A minibinder against a lipocalin-like protein from Hoylesella buccalis

The starting design was a 67-residue minibinder that laid two helices across the strands and loops of its target, a lipocalin-like domain-containing protein from Hoylesella buccalis. All structures and outcomes here were computed predictions, with no experiment behind them.

Target: MTSCGDDDSVEDISFVKGELYQTTWSGQQVYYDNQGNVKAVEHFYLEFQKEPTAYYIQTDEEDIQRKSFTYKIEGKMLYAVDGVIFGHWTILEKTKNKMTMQAFKPKKCLVVLNRIS

Starting design: NLSKAERRLAIANIVFPAFKYIEEMRQEMLEEAGGNEEAEEEIDDEVAFSHSILKDIADRLLEAVDQ

A model of the two together, with the target as the first chain:
Amino acid sequence: MTSCGDDDSVEDISFVKGELYQTTWSGQQVYYDNQGNVKAVEHFYLEFQKEPTAYYIQTDEEDIQRKSFTYKIEGKMLYAVDGVIFGHWTILEKTKNKMTMQAFKPKKCLVVLNRIS
Amino acid sequence: NLSKAERRLAIANIVFPAFKYIEEMRQEMLEEAGGNEEAEEEIDDEVAFSHSILKDIADRLLEAVDQ
């Protein structure tokens, strides 16, 4: 289907195939209250291996727990299942070493990822 | 017979298109809302609800695979 004007110019904020392979990210998830104030911030790490395998590493508890999840990247979307990282995540801002993403888990939230390797 | 890993991937292959569809519908509804913040909040609440239902279904399917 052809639309009037061009498609949205968001190719700079899309995943490149294989981009996450063998990367590790420090992440935080920001929760907001109804007034728009920061209610909570959750910290974690993500370790991406070859699709579809990744790991979520919880750092908010005394013990470090590493849990696998299944993921896929497509366009500006990251999809995940299995455990804590269930959902779809949309890139809002992206550089080589930082991603800001919107997610539903199940409530809408902001996730900020900073690459550490 | 499929391995546990293959069955889990098959479930993901069903769930991932559903996530794509939910986001596509969200974008269409947001466009129709025309920047109205109250309407946008209702749209995101509906997406969150759809997401929670999908999570319940996926969790049950994945749990059955692991038995």

On the binder's first helix, F16 lay against target T70, Y71, K72, Y79, A80 and V81, while R8, K20 and E23 made polar links to target D82, E74 and H88, respectively. The second helix mainly covered the loops around target F86 and F104. Each trial mutated the incumbent, the best design so far, and was judged against it.

Trial 1. Changing H to L at position 51 was predicted to be advantageous. Histidine had touched target G87, H88, F104 and P106 and hydrogen-bonded to the F104 backbone. Leucine gave up that bond and G87 but kept the other contacts, suggesting that nonpolar packing mattered more here. This design became the incumbent.

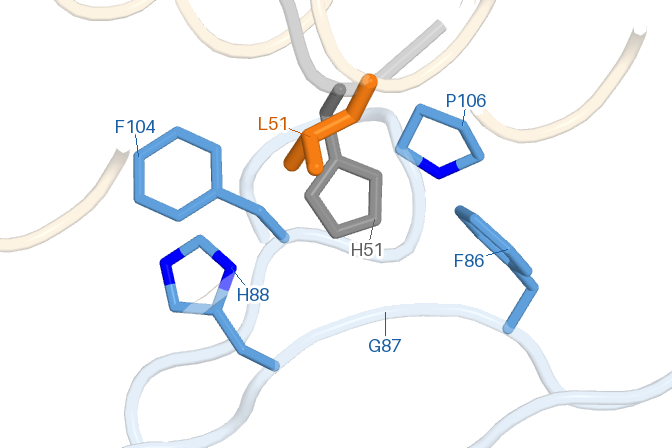
H to L at position 51, with the old side chain gray, the new one orange, and target F86, G87, H88, F104 and P106 blue. Throughout, dashed lines are the polar contacts of just the one model drawn; the text goes by what most predictions agree on, which may be fewer bonds.

Trial 2. Together, R to K at position 8, F to M at position 16 and E to D at position 23 were predicted to weaken binding greatly. Lysine lost the salt bridge to target D82, and the shorter aspartate lost the hydrogen bond to target H88. Methionine kept the ring's neighbors but lacked its flat face. Any of these could have contributed, and none was retained.

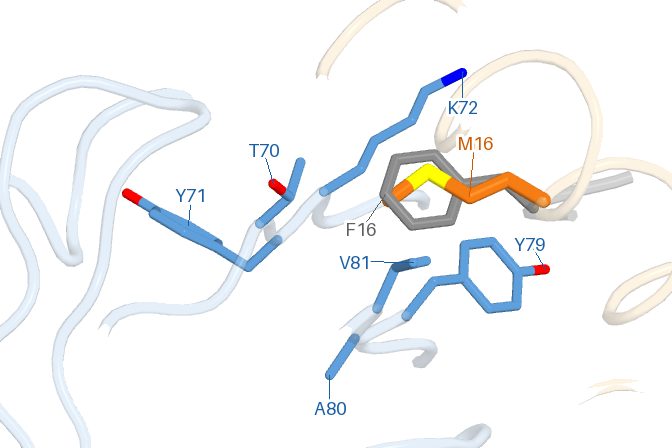
F to M at position 16, beside target T70, K72, Y79 and V81.

Trial 3. With F to M at position 19, A to V at position 48 and K to E at position 55, the design was more likely to bind, by the model. Methionine kept the ring's contacts except target V81, and valine sat more fully against target F104 and K107. Glutamate formed a salt bridge with target K105, plausibly suiting that lysine-rich loop. All three were carried forward, their separate contributions unknown.

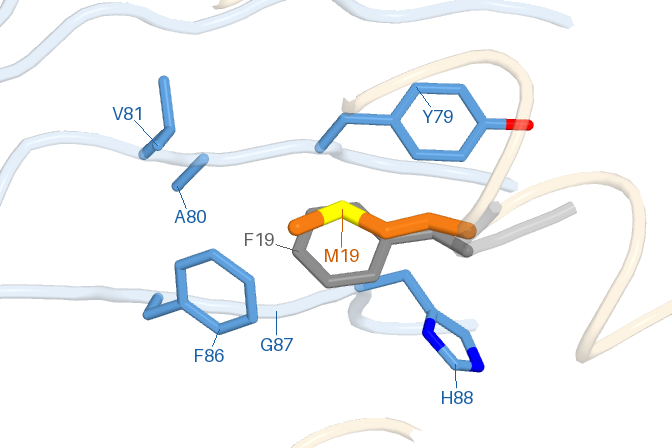
F to M at position 19, beside target Y79, F86, G87 and H88.

Trial 4. The mutation of L to W at position 54 was predicted to be tolerated, without gain. Both side chains rested on target F86, and the larger ring found no new partner. Leucine stayed.

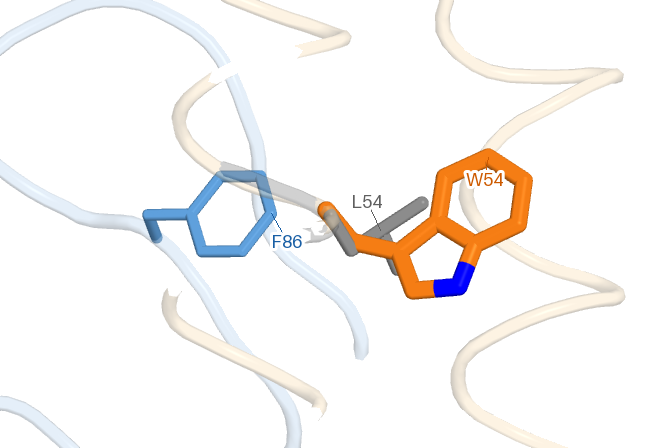
L to W at position 54, beside target F86.

Trial 5. Changing F to L at position 16 was computed to be highly unfavorable. Leucine still reached target K72, Y79 and V81 but lost T70, Y71 and A80, and binder M19 parted from target H88. The broad ring apparently covered these strands in a way a smaller hydrophobic group could not, and it remained.

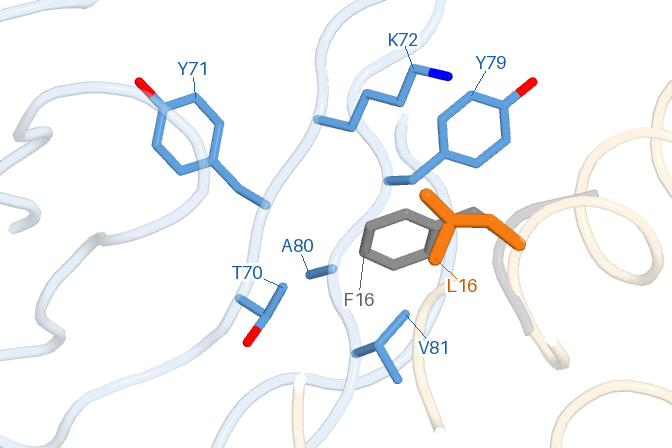
F to L at position 16, with target T70, Y71, K72, Y79, A80 and V81.

Trial 6. Combining P to A at position 17 with A to T at position 58 was predicted to strengthen binding. Position 17 had no lasting target contact either way, threonine lay on target F86 as alanine had, and binder V15 regained a contact with target V81. Removing proline may have steadied the helix, though neither mutation was isolated. Both entered the incumbent.

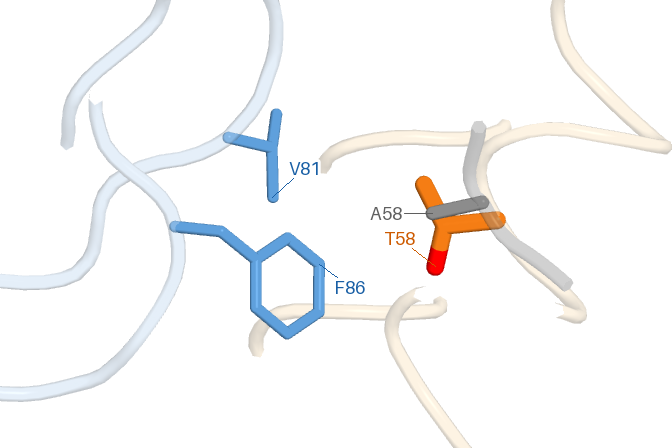
A to T at position 58, near target V81 and F86.

Trial 7. The set of V to L at position 15, F to L at position 16 and L to F at position 62 was predicted to be severely damaging. Position 15 lost target F86 and only grazed V81, position 16 lost target T70, Y71 and K72, and position 62 stayed against target D82. The loss at 16 echoed trial 5, although the others may have added to it. The incumbent stood.

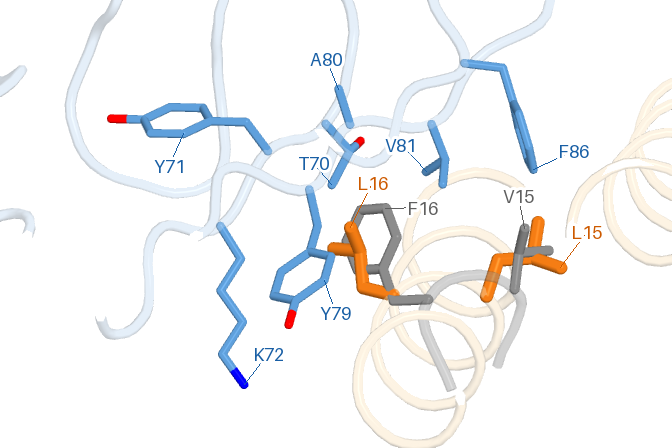
F to L at position 16 and V to L at position 15, with target T70, Y79, V81 and F86.

Trial 8. Changing M to Q at position 19 left the design about as likely to bind, by the model. Glutamine gained a hydrogen bond to the backbone of target A80 but lost contact with target F86. The effects may have cancelled, and methionine was kept.

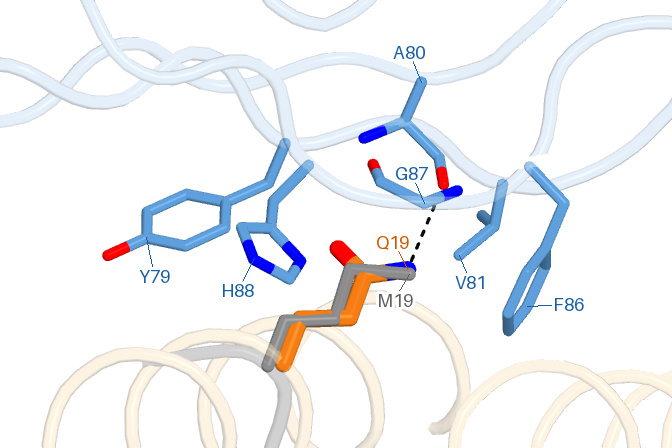
M to Q at position 19, beside target Y79, A80, F86 and H88.

Trial 9. Pairing I to S at position 22 with E to F at position 55 was predicted to weaken binding. Serine hydrogen-bonded to target H88, which isoleucine had only brushed, but binder E23 lost its hold on that histidine. Phenylalanine touched target F86 and P106 while forfeiting the K105 salt bridge. The new contacts seemingly did not repay the old ones, and the pair was dropped.

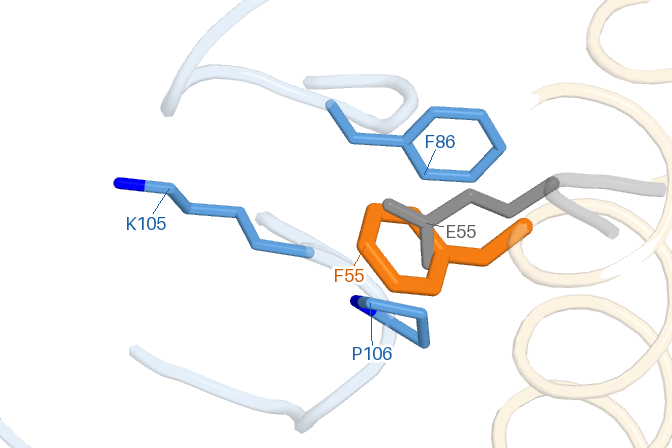
E to F at position 55, with target F86, K105 and P106.

Trial 10. The mutations V to S at position 15 and S to D at position 52 were computed to be neutral together. Serine surrendered most of valine's packing against target V81 and F86, while aspartate turned a faint contact with target K105 into a salt bridge. A gain may have offset a loss, and neither was adopted.

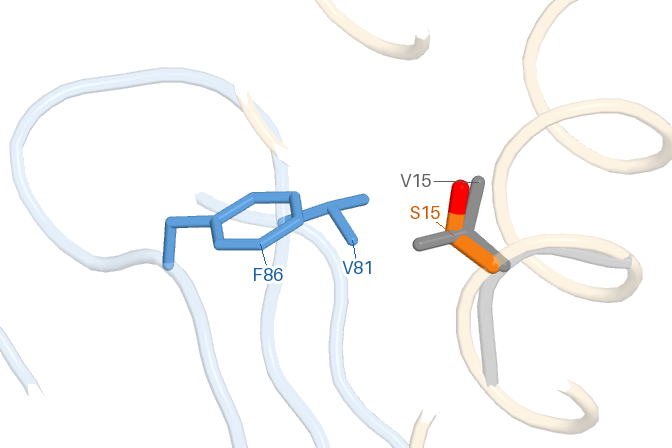
V to S at position 15, near target V81 and F86.

Trial 11. After a change of L to F at position 51, the design was far less likely to bind, by the model. The ring kept target H88 and F104 and exchanged K105 for G87, while binder M19 lost target H88. Leucine, which stayed, had now outperformed both histidine and phenylalanine, suggesting that a rigid ring fitted poorly here.

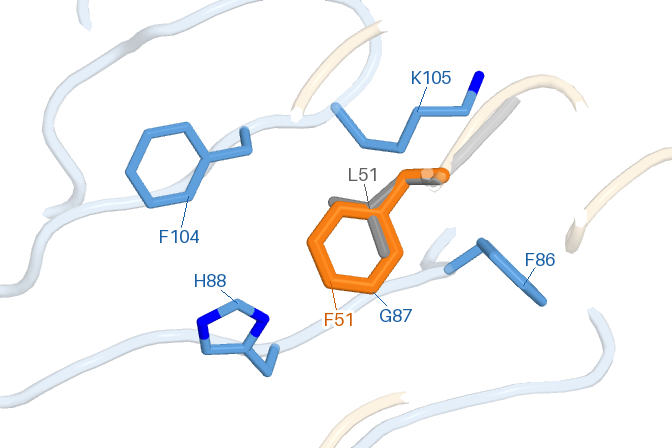
L to F at position 51, among target G87, H88, F104 and K105.

Trial 12. Introducing N to Y at position 13 and V to D at position 47 was computed to be strongly unfavorable. Tyrosine leaned on target K72, which asparagine had scarcely reached, but aspartate lost valine's contact with target F104 and found no replacement. Putting a charge where a nonpolar group had met that ring was the likelier cause, though it was not tried alone. Both were discarded.

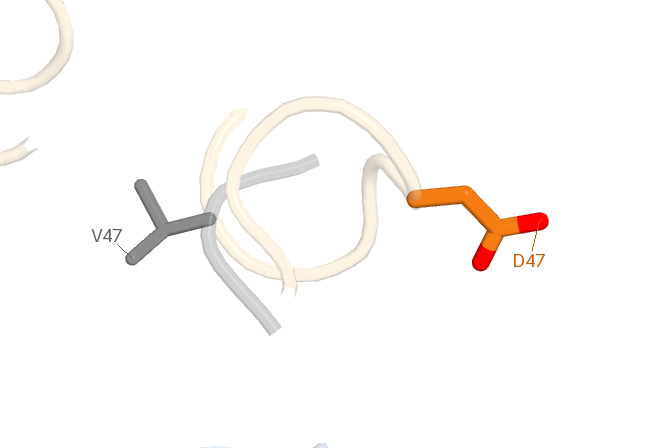
V to D at position 47, with the old binder overlaid on the new pose and no target residue near enough to draw.

Trial 13. Together, N to Q at position 13, M to Q at position 19 and T to S at position 58 were predicted to be tolerated. Position 13 still only skimmed target K72, Q19 again traded target F86 for a bond to the A80 backbone, and serine loosened the contact with target F86. With no net benefit, the incumbent remained.

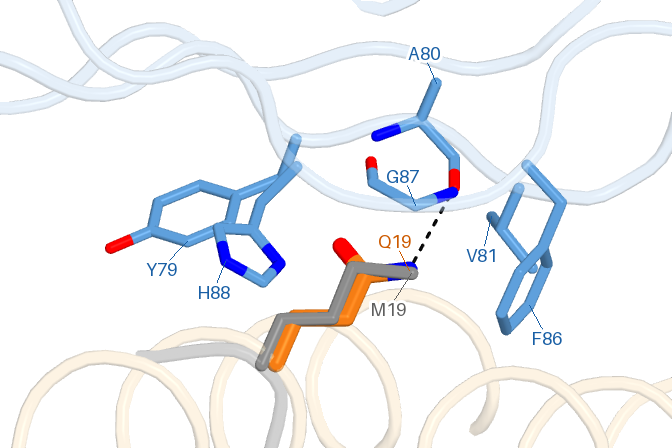
M to Q at position 19, with target Y79, A80, G87 and H88.

Trial 14. Changing S to T at position 52 was predicted to leave binding much the same. Either side chain barely reached target K105, so the added methyl group presumably had little to act on. Serine stayed.

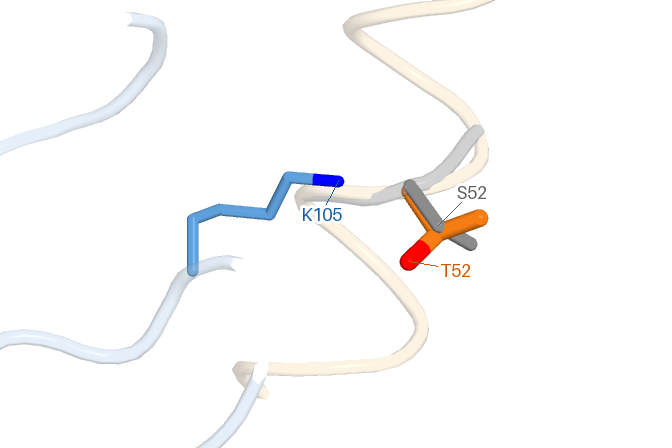
S to T at position 52, near target K105.

Trial 15. The pair E to Q at position 55 and T to A at position 58 was predicted to be tolerated, without advantage. Glutamine replaced the salt bridge to target K105 with a hydrogen bond, and alanine made only slight contact with target F86. A neutral polar partner for that lysine thus seemed sufficient, and threonine dispensable. The incumbent was unchanged.

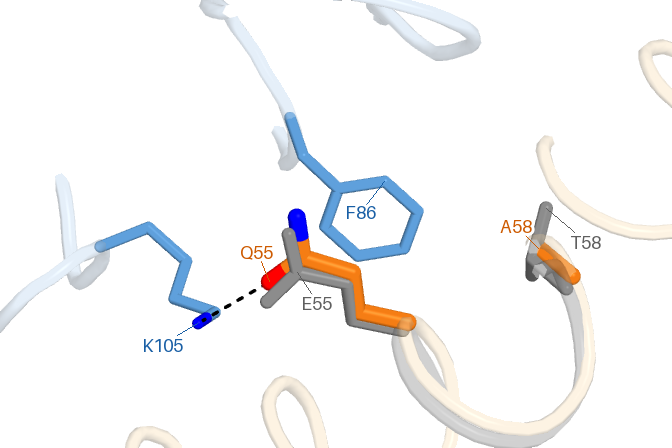
E to Q at position 55 and T to A at position 58, with target F86 and K105.

Trial 16. Combining R to S at position 8 with E to K at position 23 was predicted to be very damaging. Serine lost the salt bridge to target D82. Lysine kept target M77 but lost the packing and hydrogen bond with H88, which binder M19 also left. As in trial 2, both polar links vanished together, so their importance could not be separated. Neither mutation was kept.

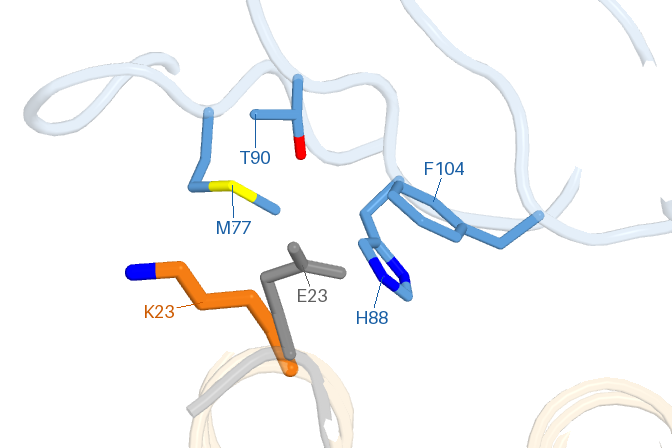
E to K at position 23, with target M77, H88, T90 and F104.

The best design overall came from trial 6. It carried H to L at position 51, F to M at 19, A to V at 48, K to E at 55, P to A at 17 and A to T at 58. By the model, it was far more likely to bind than the start, and its interface was predicted with confidence.

Final design: NLSKAERRLAIANIVFAAMKYIEEMRQEMLEEAGGNEEAEEEIDDEVVFSLSILEDITDRLLEAVDQ

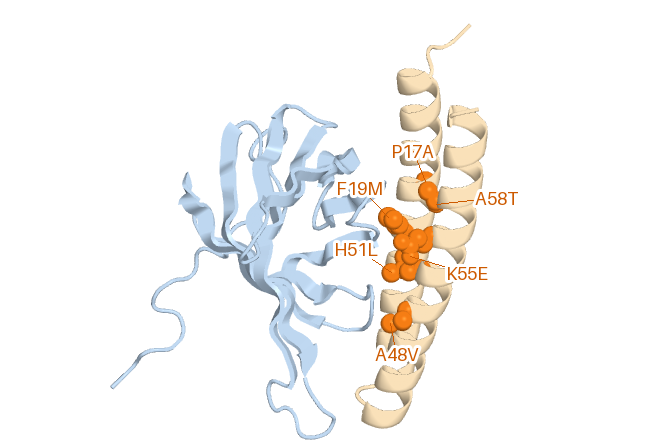
The final complex, with the target pale blue, the binder pale orange and side chains that differ from the start as orange spheres.

On the binder's first helix, the predictions favored phenylalanine at 16 across the target's strands, with arginine at 8 and glutamate at 23 reaching target D82 and H88. Position 19 accepted a flexible methionine or glutamine. On the second helix, they favored aliphatic side chains against target F104, most clearly leucine at 51 and probably valine at 47 and 48, plus glutamate or glutamine at 55 for target K105. They argued directly against leucine at 16 and the rings tried at 51. Less directly, through combined mutations, they argued against a charge at 47, proline at 17, and losing the polar links from 8, 23 and 55.